The target was a protein annotated as part of a plasmid stabilization system, and the binder was a nanobody.

Target sequence: MARIAWTKSAAKQLLKIDTRYRKPITQKVSELTSFPDVNLDLKKLFGNGGDYRLRVGDYRIIFNLIDGEPVVIEITRIARRTSKTW

Starting nanobody: QVQLQESGGGLVQPGGSLRLSCAASGTGSRIKFMGWYRQAPGKERELVASILGKSSINYAESVEGRFTISRDNVKNTLYLQMNSLKPEDTAMYYCRDFISSSWGQGTQVTVSS

The site centred on a target loop running from Phe35 to Asp41 and the strand after it, Leu42 to Lys44, with Tyr52 nearby. It mixed hydrophobic side chains, charges and accessible backbone. Residues are numbered sequentially along each chain, not by an antibody scheme.

All structures and effects here were computed, with each interface judged from a prediction and none measured. Each mutant was compared with the reference, the best design up to that point, beginning with the starting nanobody.

## G53L and I99L

Consider G53L with I99L, which was predicted to worsen binding sharply. In CDR2, Gly53 had grazed the target's Pro36 and Val38, while Ile99 in CDR3 had rested on its Phe35. The mutant could not be placed reliably. Leucine may have been too bulky for the glycine's spot, but neither mutation was tested alone.

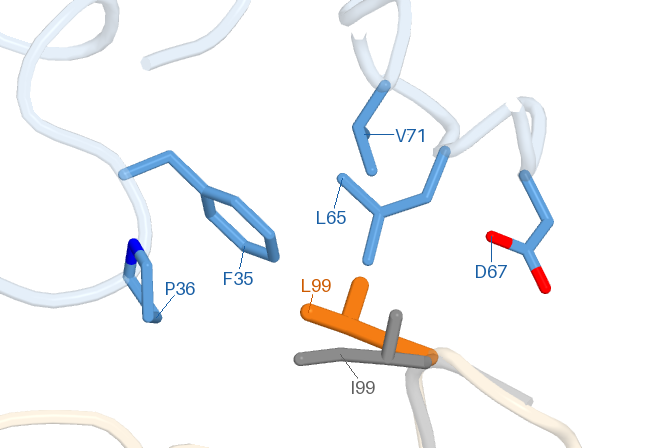
I99L overlaid on the reference pose near target Phe35, Leu65 and Val71, with the old side chain gray, the new one orange and target residues blue. Here and below, any dashes link polar atoms that lie close in one sampled model; some don't hold up in repeat predictions, and the text doesn't count them.

## F33L and S100R

The call for F33L with S100R was a steep drop in predicted binding. Phe33 in CDR1 had nestled among the target's Phe35, Pro36, Val38, Leu42 and Tyr52, whereas Ser100 in CDR3 only brushed its Asp67. No dependable pose emerged. Losing so well connected a ring seemed the likelier cause.

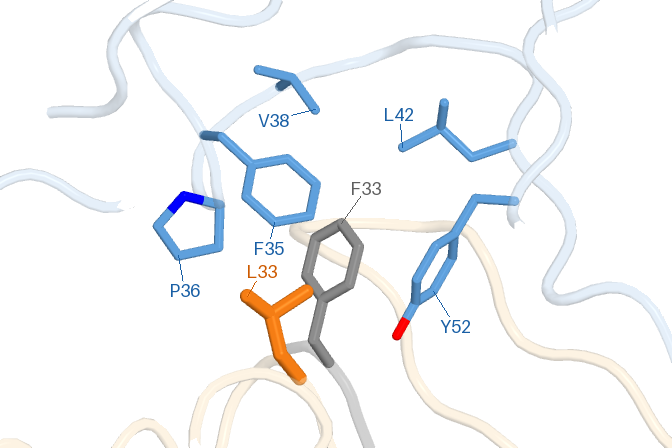
F33L with target Phe35, Pro36, Val38, Leu42 and Tyr52.

## N58D and F98M

When it came to N58D with F98M, predicted binding got worse. Asn58 in CDR2 had hydrogen-bonded to the backbone of target Leu42 and leaned on Lys43; aspartate kept only the Lys43 contact. In CDR3, Met98 preserved phenylalanine's contact with target Lys44 and added Tyr52. The lost bond may have outweighed that addition, though the pairing left this open.

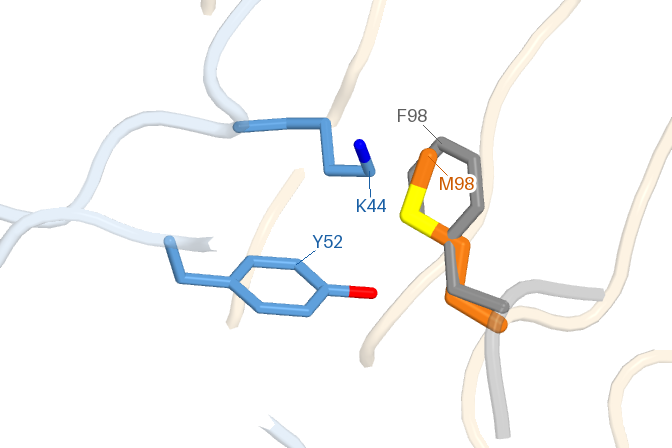
F98M with target Lys44 and Tyr52.

## N58I

Take N58I alone, which was expected to weaken binding. Isoleucine's side chain could not hydrogen-bond to the target's Leu42 backbone, and the pose became uncertain. Asparagine can donate a hydrogen bond where neither isoleucine nor charged aspartate can, which plausibly explained both results.

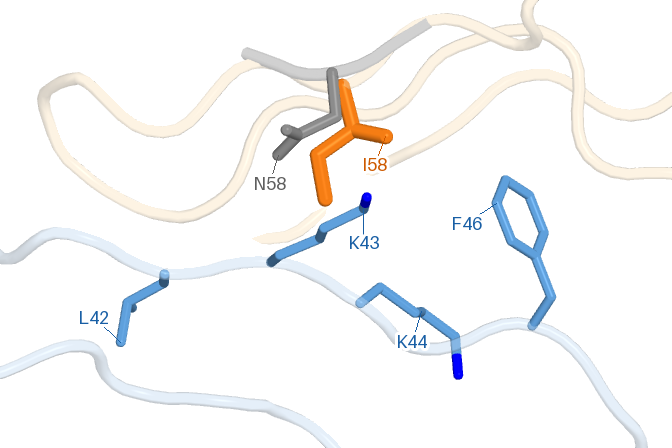
N58I overlaid on the reference pose near target Leu42, Lys43 and Lys44.

## S29Y

For S29Y, the computed call was flat. Neither serine nor tyrosine at this CDR1 position made lasting contact with the target, so the added ring apparently had nothing to contribute.

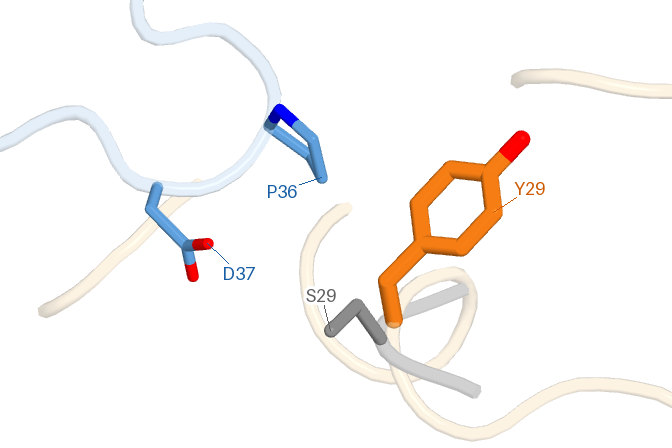
S29Y with target Pro36 and Asp37.

## S55N

With S55N, predicted binding stayed about where it was. Ser55 in CDR2 had hydrogen-bonded to target Asn39, which the new asparagine merely skimmed. That bond seemed dispensable, perhaps because water could satisfy the same groups.

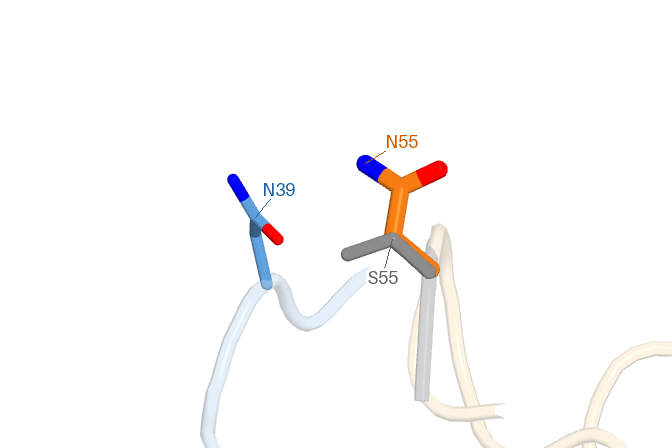
S55N with target Asn39.

## S56A and N58Y

Consider S56A with N58Y, which greatly worsened modelled binding. Ser56 in CDR2 had sat against target Leu42 and hydrogen-bonded to the backbone of both Leu40 and Leu42. Alanine removed its hydroxyl while tyrosine replaced the amide of Asn58, and no convincing complex formed. Two anchors to the same stretch of backbone were probably lost together.

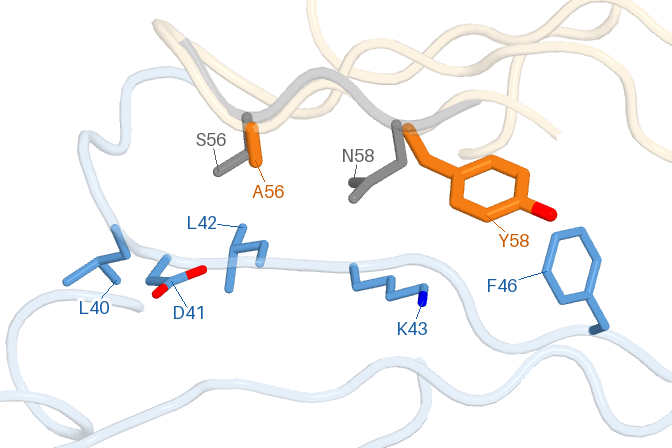
S56A and N58Y overlaid on the reference pose near target Leu40, Leu42 and Lys43.

## S100T

The prediction for S100T was essentially level. Threonine, like serine, made only glancing contact with target Asp67, suggesting that this edge of the interface was indifferent to an extra methyl group.

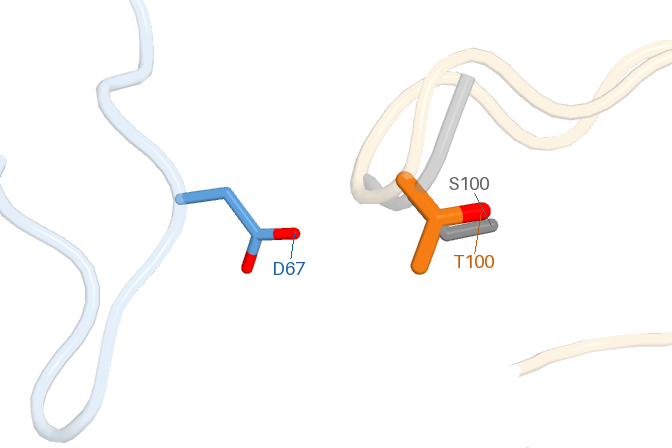
S100T with target Asp67.

## F33L

As for F33L alone, predicted binding got much worse. The model could no longer settle the binder on the target, so this mutation did heavy damage without S100R. Leucine was still hydrophobic, but presumably lacked the breadth to span the patch from target Phe35 to Tyr52.

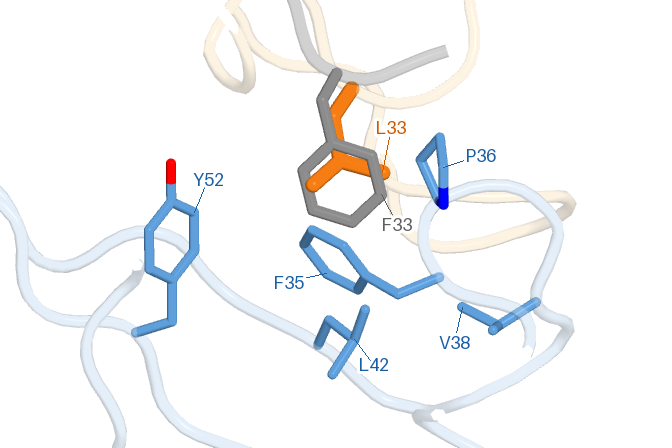
F33L with target Phe35, Pro36, Val38, Leu42 and Tyr52.

## F33R and N58F

Take F33R with N58F, which was predicted to weaken binding severely. Arginine brought a charge to the target's hydrophobic patch, and phenylalanine could not replace Asn58's bond to the target backbone. Either could have accounted for the lack of a reliable pose.

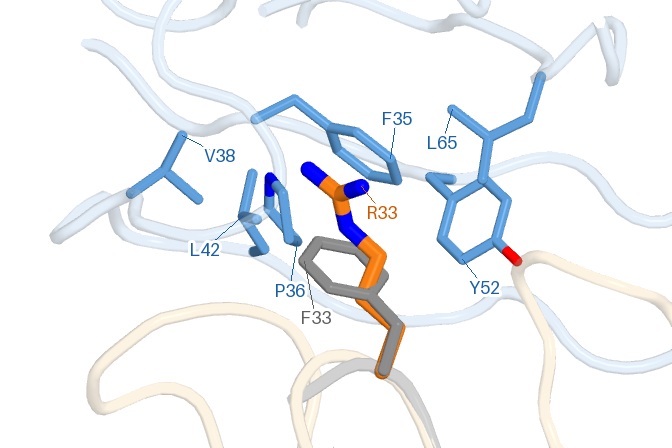
F33R overlaid on the reference pose near target Phe35, Val38, Leu42 and Tyr52.

## K32A and N58W

For K32A with N58W, computed binding was far down. Lys32 in CDR1 had lain against target Pro36 and formed a salt bridge with Asp37. Alanine removed that charge, tryptophan replaced the small Asn58 amide, and the binder's placement became doubtful. With position 58 already known to be sensitive, the salt bridge's own worth remained unclear.

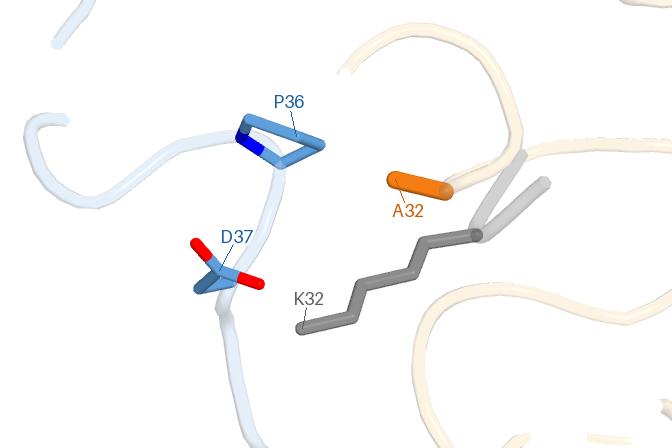
K32A overlaid on the reference pose near target Pro36 and Asp37.

## S56V

When it came to S56V, predicted binding fell a long way, and no trustworthy pose remained. Valine had no hydroxyl to offer the backbone of target Leu40 and Leu42, and its branched side chain may also have crowded them. Unlike the bond from Ser55, these looked hard to spare.

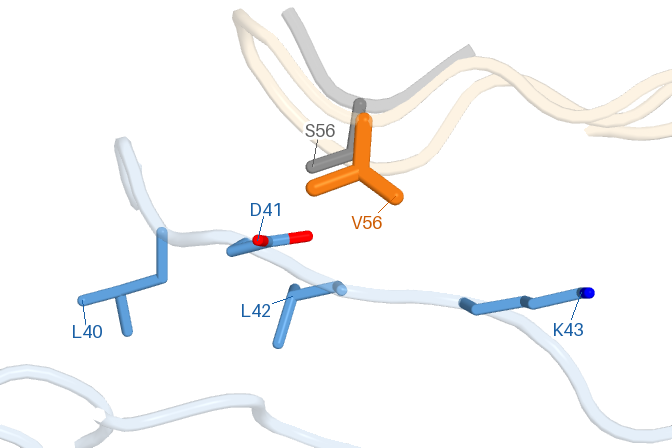
S56V overlaid on the reference pose near target Leu40, Asp41 and Leu42.

## L52K and S55T

Consider L52K with S55T, which was expected to worsen binding markedly. The binder's Leu52, in CDR2, had packed against the target's Leu42, Lys43, Lys44 and Tyr52, and Ser55 had bonded to Asn39. The mutant found no clear position. A new positive charge beside two target lysines was the natural suspect, especially as position 55 had tolerated asparagine, but threonine could not be excluded.

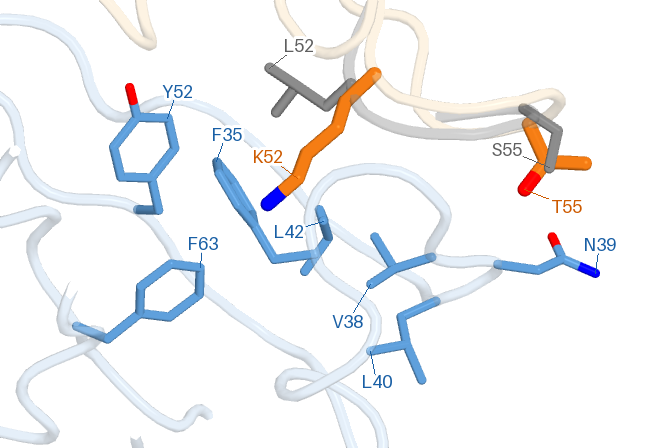
L52K and S55T overlaid on the reference pose near target Asn39, Leu42 and Tyr52.

## K54I and I99L

The call for K54I with I99L was a rise in predicted binding. In CDR2, Ile54 kept lysine's contacts with target Val38 and Asn39, including a backbone-to-backbone hydrogen bond with Val38, and added Asp37. Leu99 reached beyond target Phe35 to Leu65, Asp67 and Val71, and the binder's Phe33 now touched Leu65 too.

Broader hydrophobic packing plausibly helped, although the credit could not be divided. The result also pointed to G53L as the trouble in the first mutant. Both K54I and I99L were carried into the new reference.

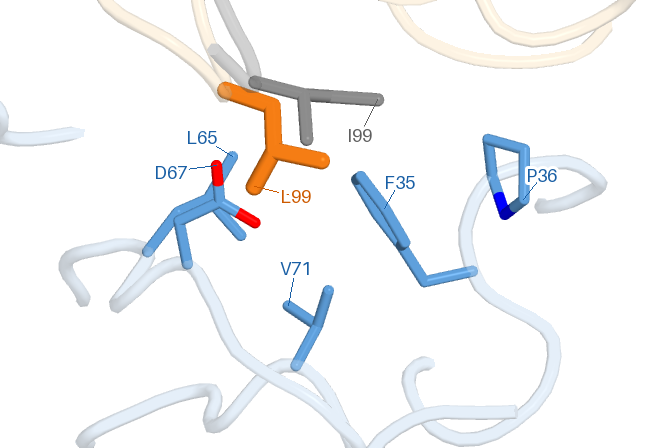
I99L with target Phe35, Leu65, Asp67 and Val71.

## F33D

With F33D, predicted binding got far worse. Phe33's contacts, now including target Leu65, gave way to an unresolved pose. A short, charged aspartate probably could neither cover this hydrophobic patch nor afford to shed its water there.

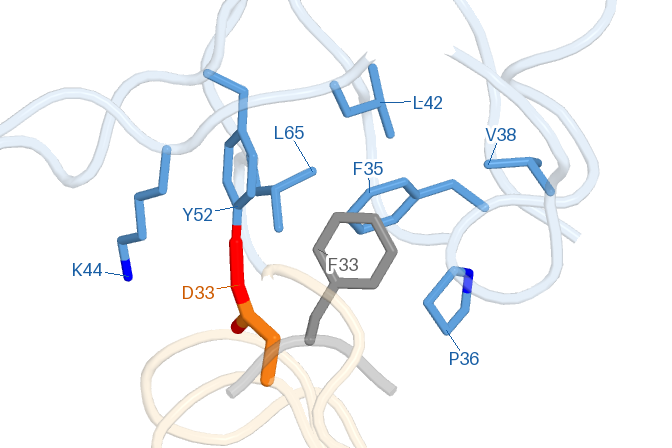
F33D with target Phe35, Val38, Leu42, Tyr52 and Leu65.

## F33W

Take F33W, which was predicted to improve binding. Tryptophan retained all of phenylalanine's partners, reached target Phe63, and hydrogen-bonded to the backbone of target Pro36. Its larger ring system, with an NH that phenylalanine lacks, seemed to fill the patch more fully. That fitted the poor showing of leucine, arginine and aspartate here. This mutant became the reference.

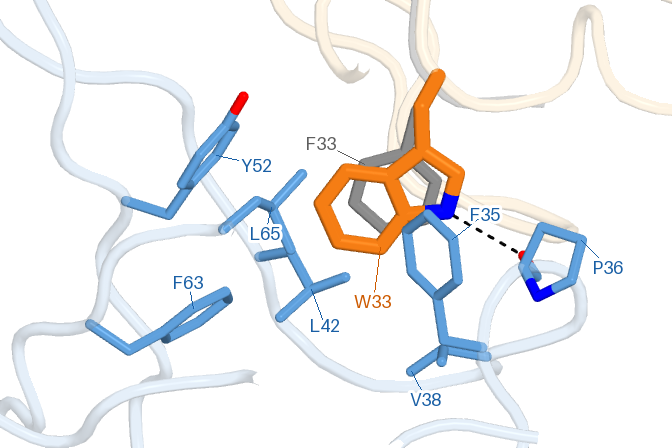
F33W with target Phe35, Pro36, Tyr52, Phe63 and Leu65.

## G53H and S56T

For G53H with S56T, modelled binding was sharply down, without a credible pose. Histidine added bulk where glycine had lightly met target Pro36 and Val38. Threonine kept the hydroxyl that Ser56 offered the target backbone, but added a branch. Crowding at either position was plausible, and neither mutation was kept.

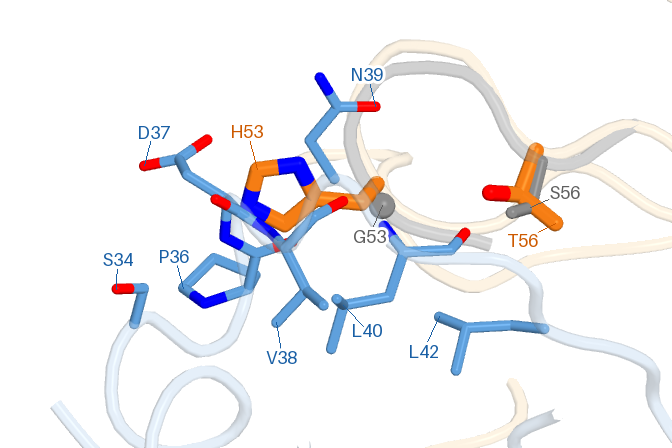
S56T and G53H overlaid on the reference pose near target Pro36, Val38, Leu40 and Leu42.

## The resulting design

The best design overall carried F33W, K54I and I99L: QVQLQESGGGLVQPGGSLRLSCAASGTGSRIKWMGWYRQAPGKERELVASILGISSINYAESVEGRFTISRDNVKNTLYLQMNSLKPEDTAMYYCRDFLSSSWGQGTQVTVSS

Its predicted binding was far better than the starting nanobody's, though confidence in the modelled interface was only moderate. Unmutated residues also showed new contacts: the binder's Tyr37 and Arg96 hydrogen-bonded to the backbone of target Gly47 and Asn48, respectively, and its Trp103 rested on Asn48.

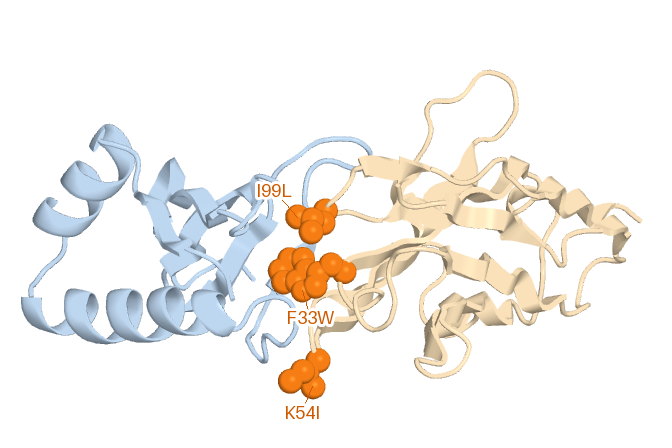
The final complex, with the target pale blue, the binder pale orange and side chains differing from the start as orange spheres.

## What the predictions favored

The predictions favored a large aromatic at binder position 33, with tryptophan the best tried, against the target's hydrophobic patch around Phe35, Val38, Leu42 and Tyr52. They also favored small hydrogen-bonding side chains, Ser56 and Asn58, along the target backbone at Leu40 and Leu42. Ile54 and Leu99 were favored as a pair that extended the packing.

On evidence from double mutants only, it seemed prudent to keep glycine at binder position 53, leucine at 52 and lysine at 32. Positions 29, 55 and 100 each tolerated a mutation without predicted gain. The changes to avoid were a smaller or charged side chain at 33, bulk at 53, branching at 56, and any loss of the hydrogen bonds from 56 and 58 to the target backbone.